# Shaping a nanobody against dihydrofolate reductase

An arginine on a loop of the target, dihydrofolate reductase from Sciscionella, is the landmark of this site: side chains from the nanobody's framework and all three binding loops (CDRs) gather around it. None of these binders has been made or tested, so structures and outcomes alike are computed.

Target sequence: MTEIGLVAAVAENGVLGDRGGMPWKLPGDLARFKRFTLGHPIIMGRRTFESIGRPLPGRRNLVLSMGSGDPRVEWFSSLDQAVAAAGPGRAFVIGGATVYRAALPFADLVHLTRVHASPEGDTVWEPDLSAFTLAESTRYTEDEIPCTVELYRR

Starting nanobody: EVQLLESGGGLVQPGGSLRLSCAASGRISNIYSMAWFRQAPGKERELVSEITDDGRTYYADSVKGRFTISRDNSKNTLYLQMNSLKPEDTAVYYCNALVANGYIFRNYWGQGTLVTVSS

Modelled complex:
Amino acid sequence: MTEIGLVAAVAENGVLGDRGGMPWKLPGDLARFKRFTLGHPIIMGRRTFESIGRPLPGRRNLVLSMGSGDPRVEWFSSLDQAVAAAGPGRAFVIGGATVYRAALPFADLVHLTRVHASPEGDTVWEPDLSAFTLAESTRYTEDEIPCTVELYRR
Amino acid sequence: EVQLLESGGGLVQPGGSLRLSCAASGRISNIYSMAWFRQAPGKERELVSEITDDGRTYYADSVKGRFTISRDNSKNTLYLQMNSLKPEDTAVYYCNALVANGYIFRNYWGQGTLVTVSS
């Protein structure tokens, strides 16, 4: 059984990072991303993989696309196929918006960073987390942009 | 934004060595990794080596044992020591920084430095 986790950051207005990410530094988000995902398969859409431009080291990279591409990663035409290939243990969905939307109904946990700003952006995701319980919440208020780092569990 | 400036390319005989440098400036605190890519004439750009912000290193099979990537955090400078160079290493070498912010990744590229391995 694969435990599915999502790792995402959203602004107050629902904007996901867009066109090169948010312009602000989020405290510790790089360290948290690595802590969550190292040693676990990561699942992403083709556009997310193309923005990275190579496999992220230290973990299997599972990419959703109707075609295939870079032979250094594993390619799947559906989320179900990628999850089956990930095998037992935990796998993390790291974006983009289409993949987050497809995965949320099957997710067991969500690592969500809420960015307390309302930036412009054309990619919006407002997850319905009503089936989850907020297990952890840490607010960061001392940097350029305040954020709250949350963990939701089913 | 991140700005990257490469140096150290040139002409070298087979079996020789070169050391490439890349100075990074700008908003460097969110760099997930730095890397060297290369592009030979008529070929696609390929990853040569990568070093993460915590010091893990990765190498393409074609360069393992001959190339060494390193980073001097006090100078924000990336290096590639290239030993036992072969004609197939001839390429423009690009410095790259992968920035992660809000779990979104963006690549920044240098202008490139030409390495020619020829007798």

Numbering runs sequentially along each chain, without an antibody scheme. The arginine is target Arg54. Nearby, the binder's CDR3 reaches into a pocket lined by target Val7, Ala8, Ala9, Asp29 and Phe33. Each round makes substitutions in the template, meaning the best binder so far.

## Ala35Asp, Tyr58Leu and Tyr103Phe

Do these substitutions damage predicted binding? They do, severely, and the template stays.

Binder Tyr103 fills the pocket and hydrogen-bonds to target Thr113, using a hydroxyl that phenylalanine lacks. Binder Ala35 only grazes target Arg54, and binder Tyr58 has no lasting contact. The variant cannot be placed reliably, so the missing hydroxyl is just one possible cause.

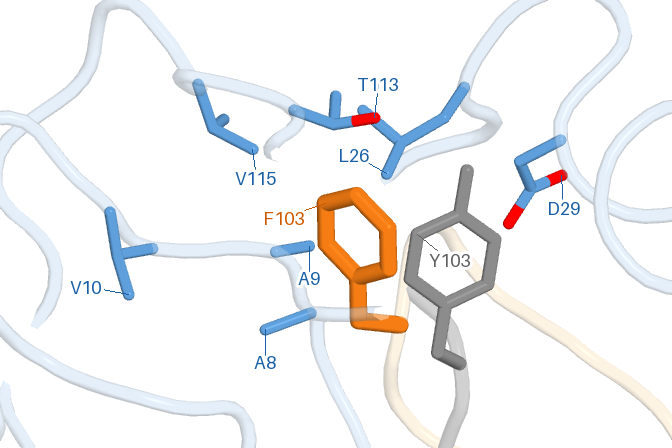
Tyr103Phe is overlaid on the template's pose, with the old side chain gray, the new one orange and target residues, including Ala9, Asp29 and Thr113, blue. These views use one predicted model apiece and draw its polar contacts as dashes; the description keeps to bonds found in a majority of the models.

## Ser29Asp, Tyr32Ile and Leu98Ile

Where does this variant land relative to the template? Far below it in predicted binding, so it is dropped.

In the template, Ser29 hydrogen-bonds to target Lys25, while binder Leu98 rests against target Ile52 and Arg54. Binder Tyr32 lies against target Leu30, Lys34 and Leu56 and hydrogen-bonds to Arg59. Isoleucine cannot keep that bond, but without a dependable structure the blame stays undivided.

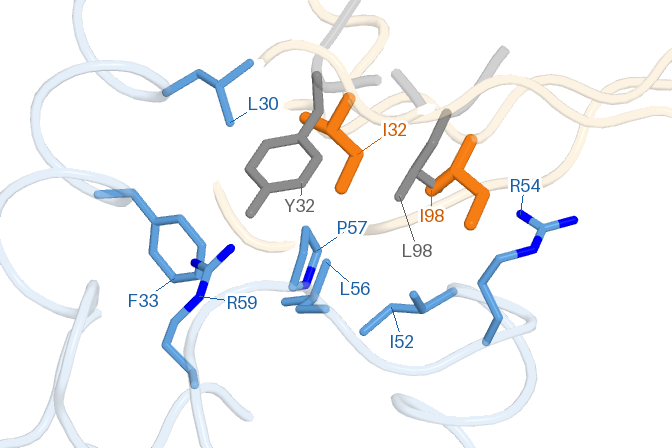
Tyr32Ile and Leu98Ile appear with target Leu30, Ile52, Arg54 and Arg59.

## Arg27Lys and Asp53Phe

Does this pair affect binding? It seems to: predicted binding weakens sharply, and the template stands.

Both original residues form salt bridges, binder Arg27 with target Glu144 and binder Asp53 with target Lys34. Lysine keeps its position positive, whereas phenylalanine trades a charge for a bulky ring. Losing the Lys34 bridge may matter, though no trustworthy pose emerges to check.

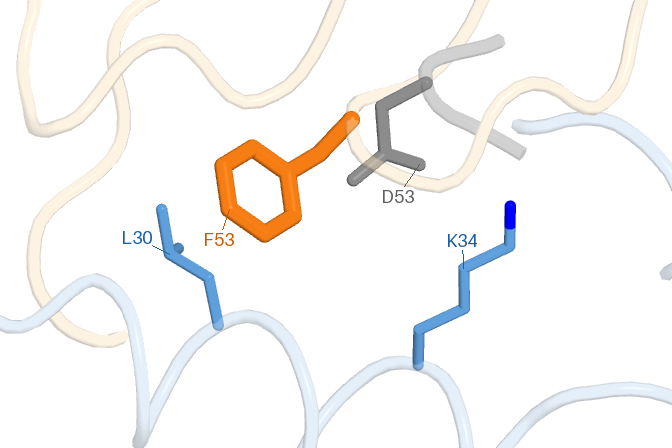
Asp53Phe is shown beside target Leu30 and Lys34.

## Asp53Ser and Ile104Tyr

Is this variant predicted to strengthen or weaken binding? To weaken it greatly, so neither substitution is kept.

Serine cannot replace the salt bridge from binder Asp53 to target Lys34. Binder Ile104 sits against target Gly17, where a larger ring might crowd the loop. The variant's placement is uncertain, and either change could be responsible.

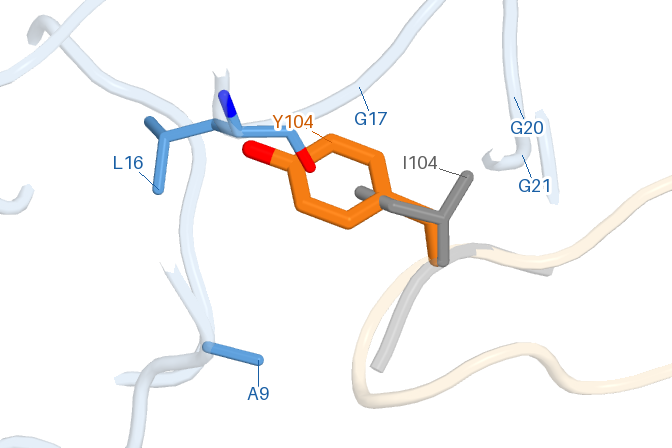
Ile104Tyr is shown with target Leu16, Gly17, Gly20 and Gly21.

## Ser29Gly and Asp53Pro

Do these substitutions reduce predicted binding? Yes, by a wide margin, and the template is unchanged.

They remove the side chains that bond to target Lys25 and Lys34. Glycine also loosens a backbone while proline constrains it, so the binder's loops may change shape. No reliable complex is available to separate these effects.

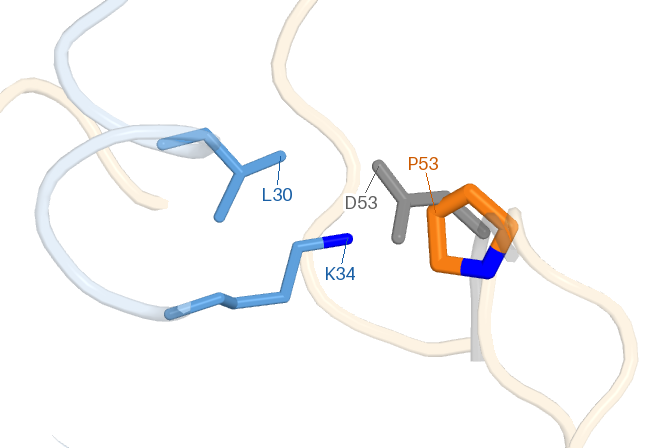
Asp53Pro is overlaid on the template's pose near target Leu30 and Lys34.

## Glu50Lys and Leu98Pro

Does this pair harm predicted binding? It does, badly, and is discarded.

Binder Glu50 forms a salt bridge with target Arg54, and binder Leu98 leans on that same arginine. Lysine would put like charges together, while proline would shrink the nonpolar contact and could distort CDR3. Both are inferences, since the variant finds no convincing position.

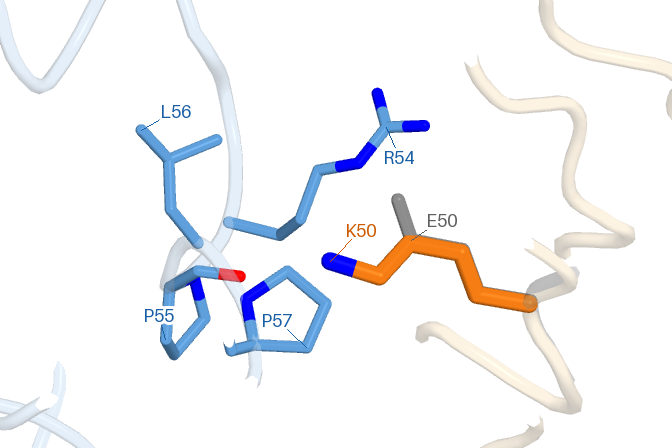
Glu50Lys is overlaid on the template's pose near target Arg54 and Pro57.

## Thr52Glu, Arg56Asp and Ala100Leu

Where does this combination stand against the template? Far above it in predicted binding, and it becomes the new template.

Binder Thr52 only brushes target Pro57, whereas Glu52 forms a salt bridge with target Lys34. Binder Ala100 hardly reaches the target, whereas Leu100 nestles against target Leu30 and Phe33. Arg56Asp gives up a contact with target Leu38 and gains no steady partner. Elsewhere, binder Asn30 meets target Lys25, binder Asp53 meets target Leu30, and binder Tyr103 hydrogen-bonds to target Arg32.

Better charge matching and fuller coverage of a nonpolar patch plausibly both help, but no substitution can be credited alone.

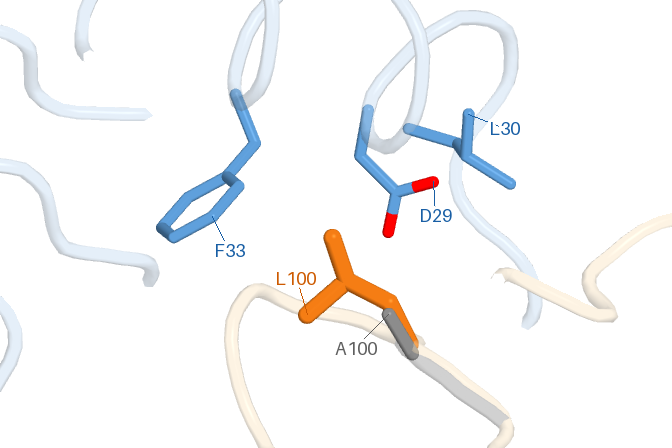
Ala100Leu is shown with target Asp29, Leu30 and Phe33.

## Glu50Arg, Asp53Leu and Phe105Tyr

Do these substitutions alter binding? Apparently so: modelled binding is much weaker, and the template stays.

The acids paired with target Arg54 and Lys34 both disappear. Binder Phe105 lies among target Phe33, Ile52 and Leu56, an oily setting that may suit an added hydroxyl poorly. The variant's own contacts remain unresolved.

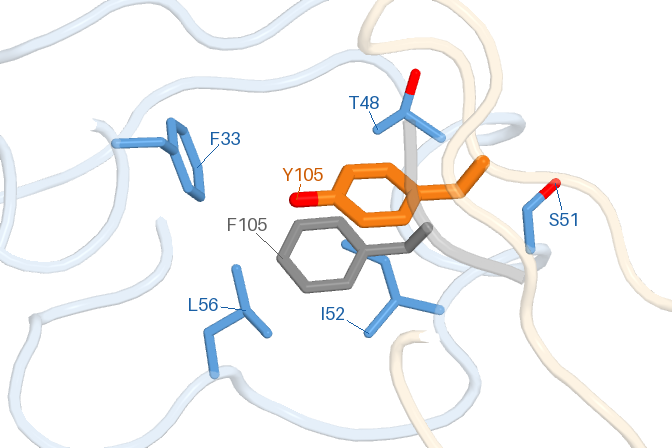
Phe105Tyr appears among target Phe33, Ser51, Ile52 and Leu56.

## Ser33Arg, Tyr103Asp and Asn107Gly

Should we expect stronger or weaker binding from this variant? The prediction is far weaker, so it is set aside.

Binder Ser33 and Asn107 hydrogen-bond to target Arg54, and Asn107 also holds the backbone of target Ser51 and Ile52. The new arginine could repel Arg54, and glycine has no side chain for bonding. Tyr103Asp swaps the pocket-filling ring for an acid near target Asp29. Any of these might explain why no clear pose forms.

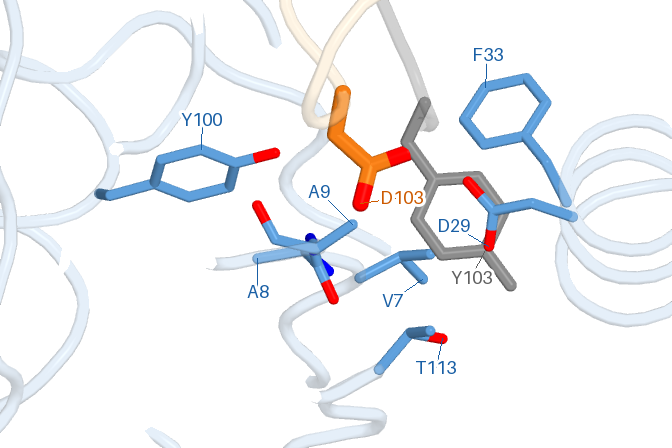
Tyr103Asp is shown with target Val7, Ala8, Ala9, Asp29 and Phe33.

## Ile28Thr and Asn30Thr

Does this pair reduce predicted binding? No, it increases it, and both substitutions enter the template.

Binder position 28 has no stable contact before or after, and Thr30 rests on target Lys25 just as Asn30 does. Elsewhere, binder Asp54 settles against target Lys34 and binder Ile104 against target Gly21, while binder Tyr32 leaves target Leu56. These shifts do not clearly explain the gain.

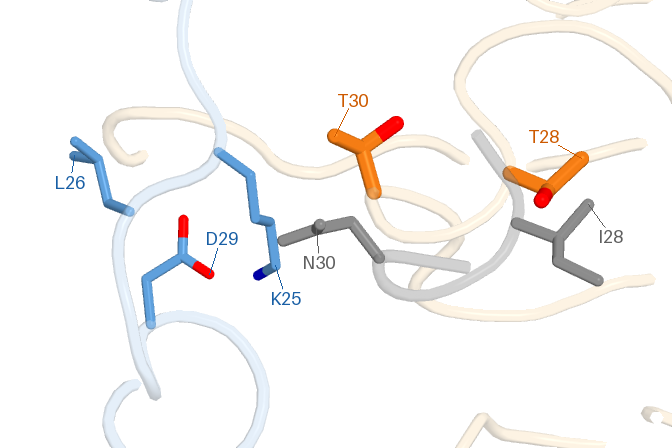
Asn30Thr and Ile28Thr appear with target Lys25, Leu26 and Asp29.

## Leu98Met

Does Leu98Met damage predicted binding? It does, heavily, so leucine stays.

Methionine keeps leucine's contacts with target Ile52 and Arg54 and adds Leu56. Binder Arg106 gains a hydrogen bond to the backbone of target Arg19, but binder Arg27 leaves target Trp24, and binder Tyr103 loses its bond to target Arg32. The local contacts do not account for so large a drop. Perhaps leucine's particular shape helps seat CDR3.

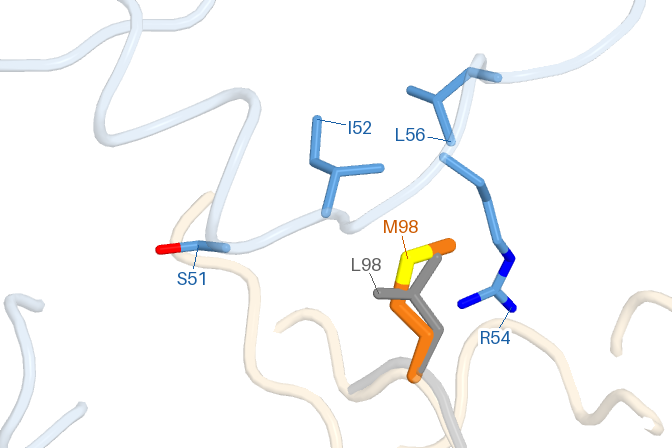
Leu98Met is shown with target Ser51, Ile52, Arg54 and Leu56.

## Tyr103Pro and Arg106Leu

Where does this variant sit relative to the template? Far beneath it in predicted binding, and it is dropped.

Proline removes the ring that occupies the pocket and the hydrogen bond to target Arg32. Leucine replaces binder Arg106, which lies against target Gly20. An emptied pocket is a reasonable suspect, but the variant has no reliable placement to confirm it.

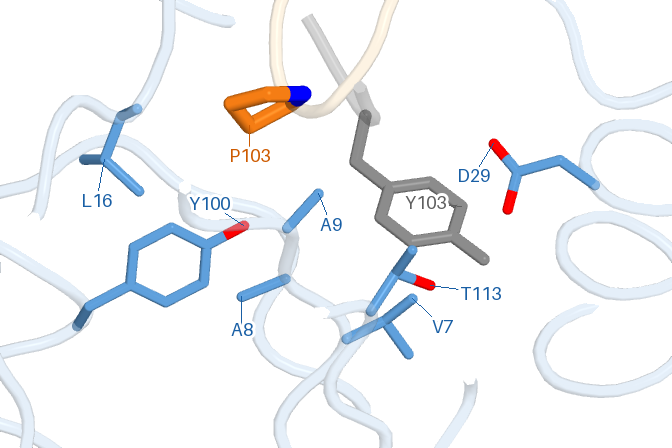
Tyr103Pro is shown with target Val7, Ala9, Leu16 and Asp29.

## Asp53Asn, Asp54Lys and Leu100Glu

Does this combination affect binding? It appears to: computed binding falls steeply, and the template holds.

In the template, Asp53 now simply rests on target Leu30, and binder Asp54 bridges to target Lys34. Asp54Lys would turn that attraction into repulsion, while Leu100Glu would press a charge against target Leu30 and Phe33. Either mismatch could contribute, though the new arrangement is uncertain.

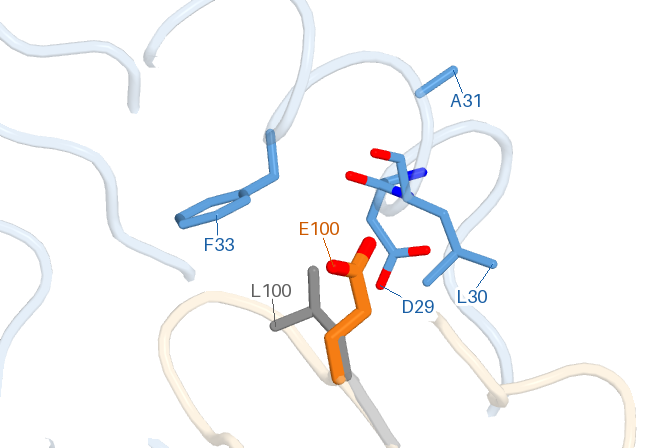
Leu100Glu is overlaid on the template's pose near target Asp29, Leu30 and Phe33.

## Tyr32Phe, Asn101Gln and Tyr103Pro

Are these substitutions predicted to strengthen or weaken binding? To weaken it greatly, so none is kept.

Binder Phe32 extends its packing to target Lys34 and Leu56 but loses tyrosine's hydrogen bond to Arg59. Binder Gln101 lies against target Pro23, abandoning asparagine's bonds to the backbone of target Met22 and Trp24. Binder Pro103 touches target Leu16 in place of tyrosine's pocket contacts. The new packing seems a poor exchange for these combined losses.

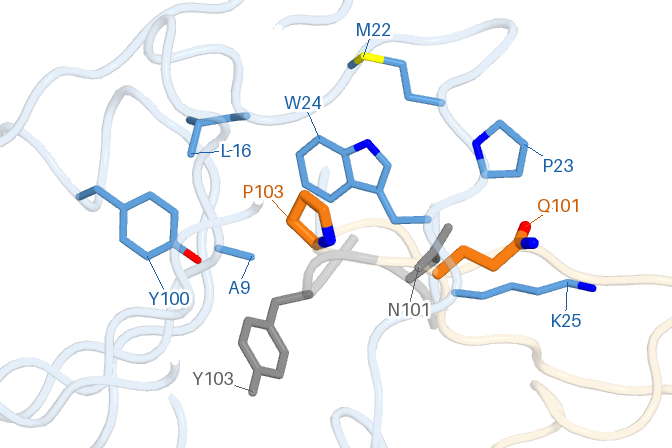
Tyr103Pro and Asn101Gln appear with target Leu16, Met22, Pro23 and Trp24.

## Asp53Asn

Does Asp53Asn reduce predicted binding? No, it improves it, and the substitution is kept.

Binder Asp53 rests on target Leu30, while Asn53 only skims it, so contacts do not explain the gain. With neighbouring acids serving target Lys34, a neutral amide may be easier to accommodate beside a leucine. Earlier losses involving this position all include other substitutions, and most come while Asp53 still bridges to Lys34.

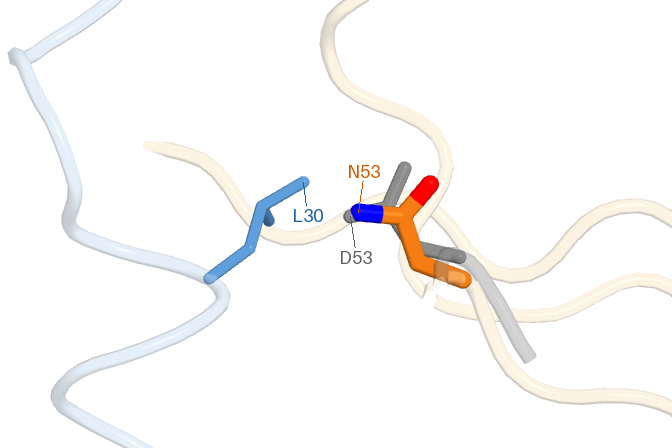
Asp53Asn is shown beside target Leu30.

## The resulting design and what the target wants

The best design carries Ile28Thr, Asn30Thr, Thr52Glu, Asp53Asn, Arg56Asp and Ala100Leu. It is predicted to bind far better than the start, with a confidently modelled interface.

Final sequence: EVQLLESGGGLVQPGGSLRLSCAASGRTSTIYSMAWFRQAPGKERELVSEIENDGDTYYADSVKGRFTISRDNSKNTLYLQMNSLKPEDTAVYYCNALVLNGYIFRNYWGQGTLVTVSS

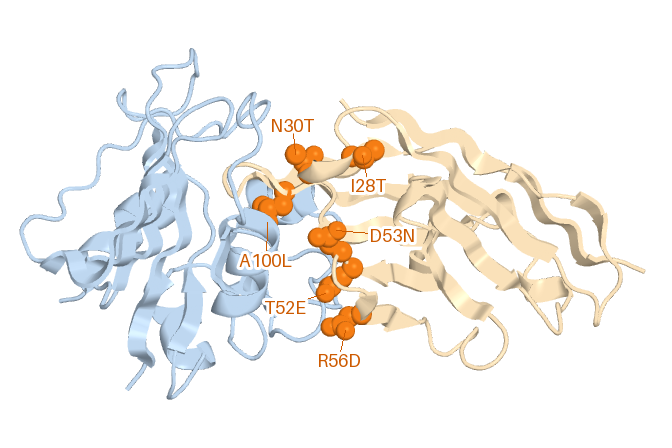
The final complex shows the target in pale blue and the binder in pale orange, with side chains that differ from the start as orange spheres.

The predictions favor acids facing the target's positive charges. Binder Glu50 pairs with target Arg54, supported by hydrogen bonds from binder Ser33, Asn96 and Asn107. Binder Glu52, Asp54 and, in the final model, Asp56 bridge to target Lys34, with Glu52 also reaching target Arg59. In that setting, neutral asparagine is preferred at binder position 53.

They also favor well-fitted nonpolar groups: binder Leu98 against target Ile52, binder Leu100 against target Leu30 and Phe33, and binder Phe105 among target Phe33, Ile52 and Leu56. The best binder keeps Tyr32 and Tyr103, which combine ring packing with hydrogen bonding, and Asn101, whose short amide holds the target's backbone.

The clearest thing to avoid is methionine at binder position 98. Less certainly, because they appear only in combinations, the predictions disfavor positive charges facing target Arg54 or Lys34, an acid at binder position 100, and any replacement tried for binder Tyr103.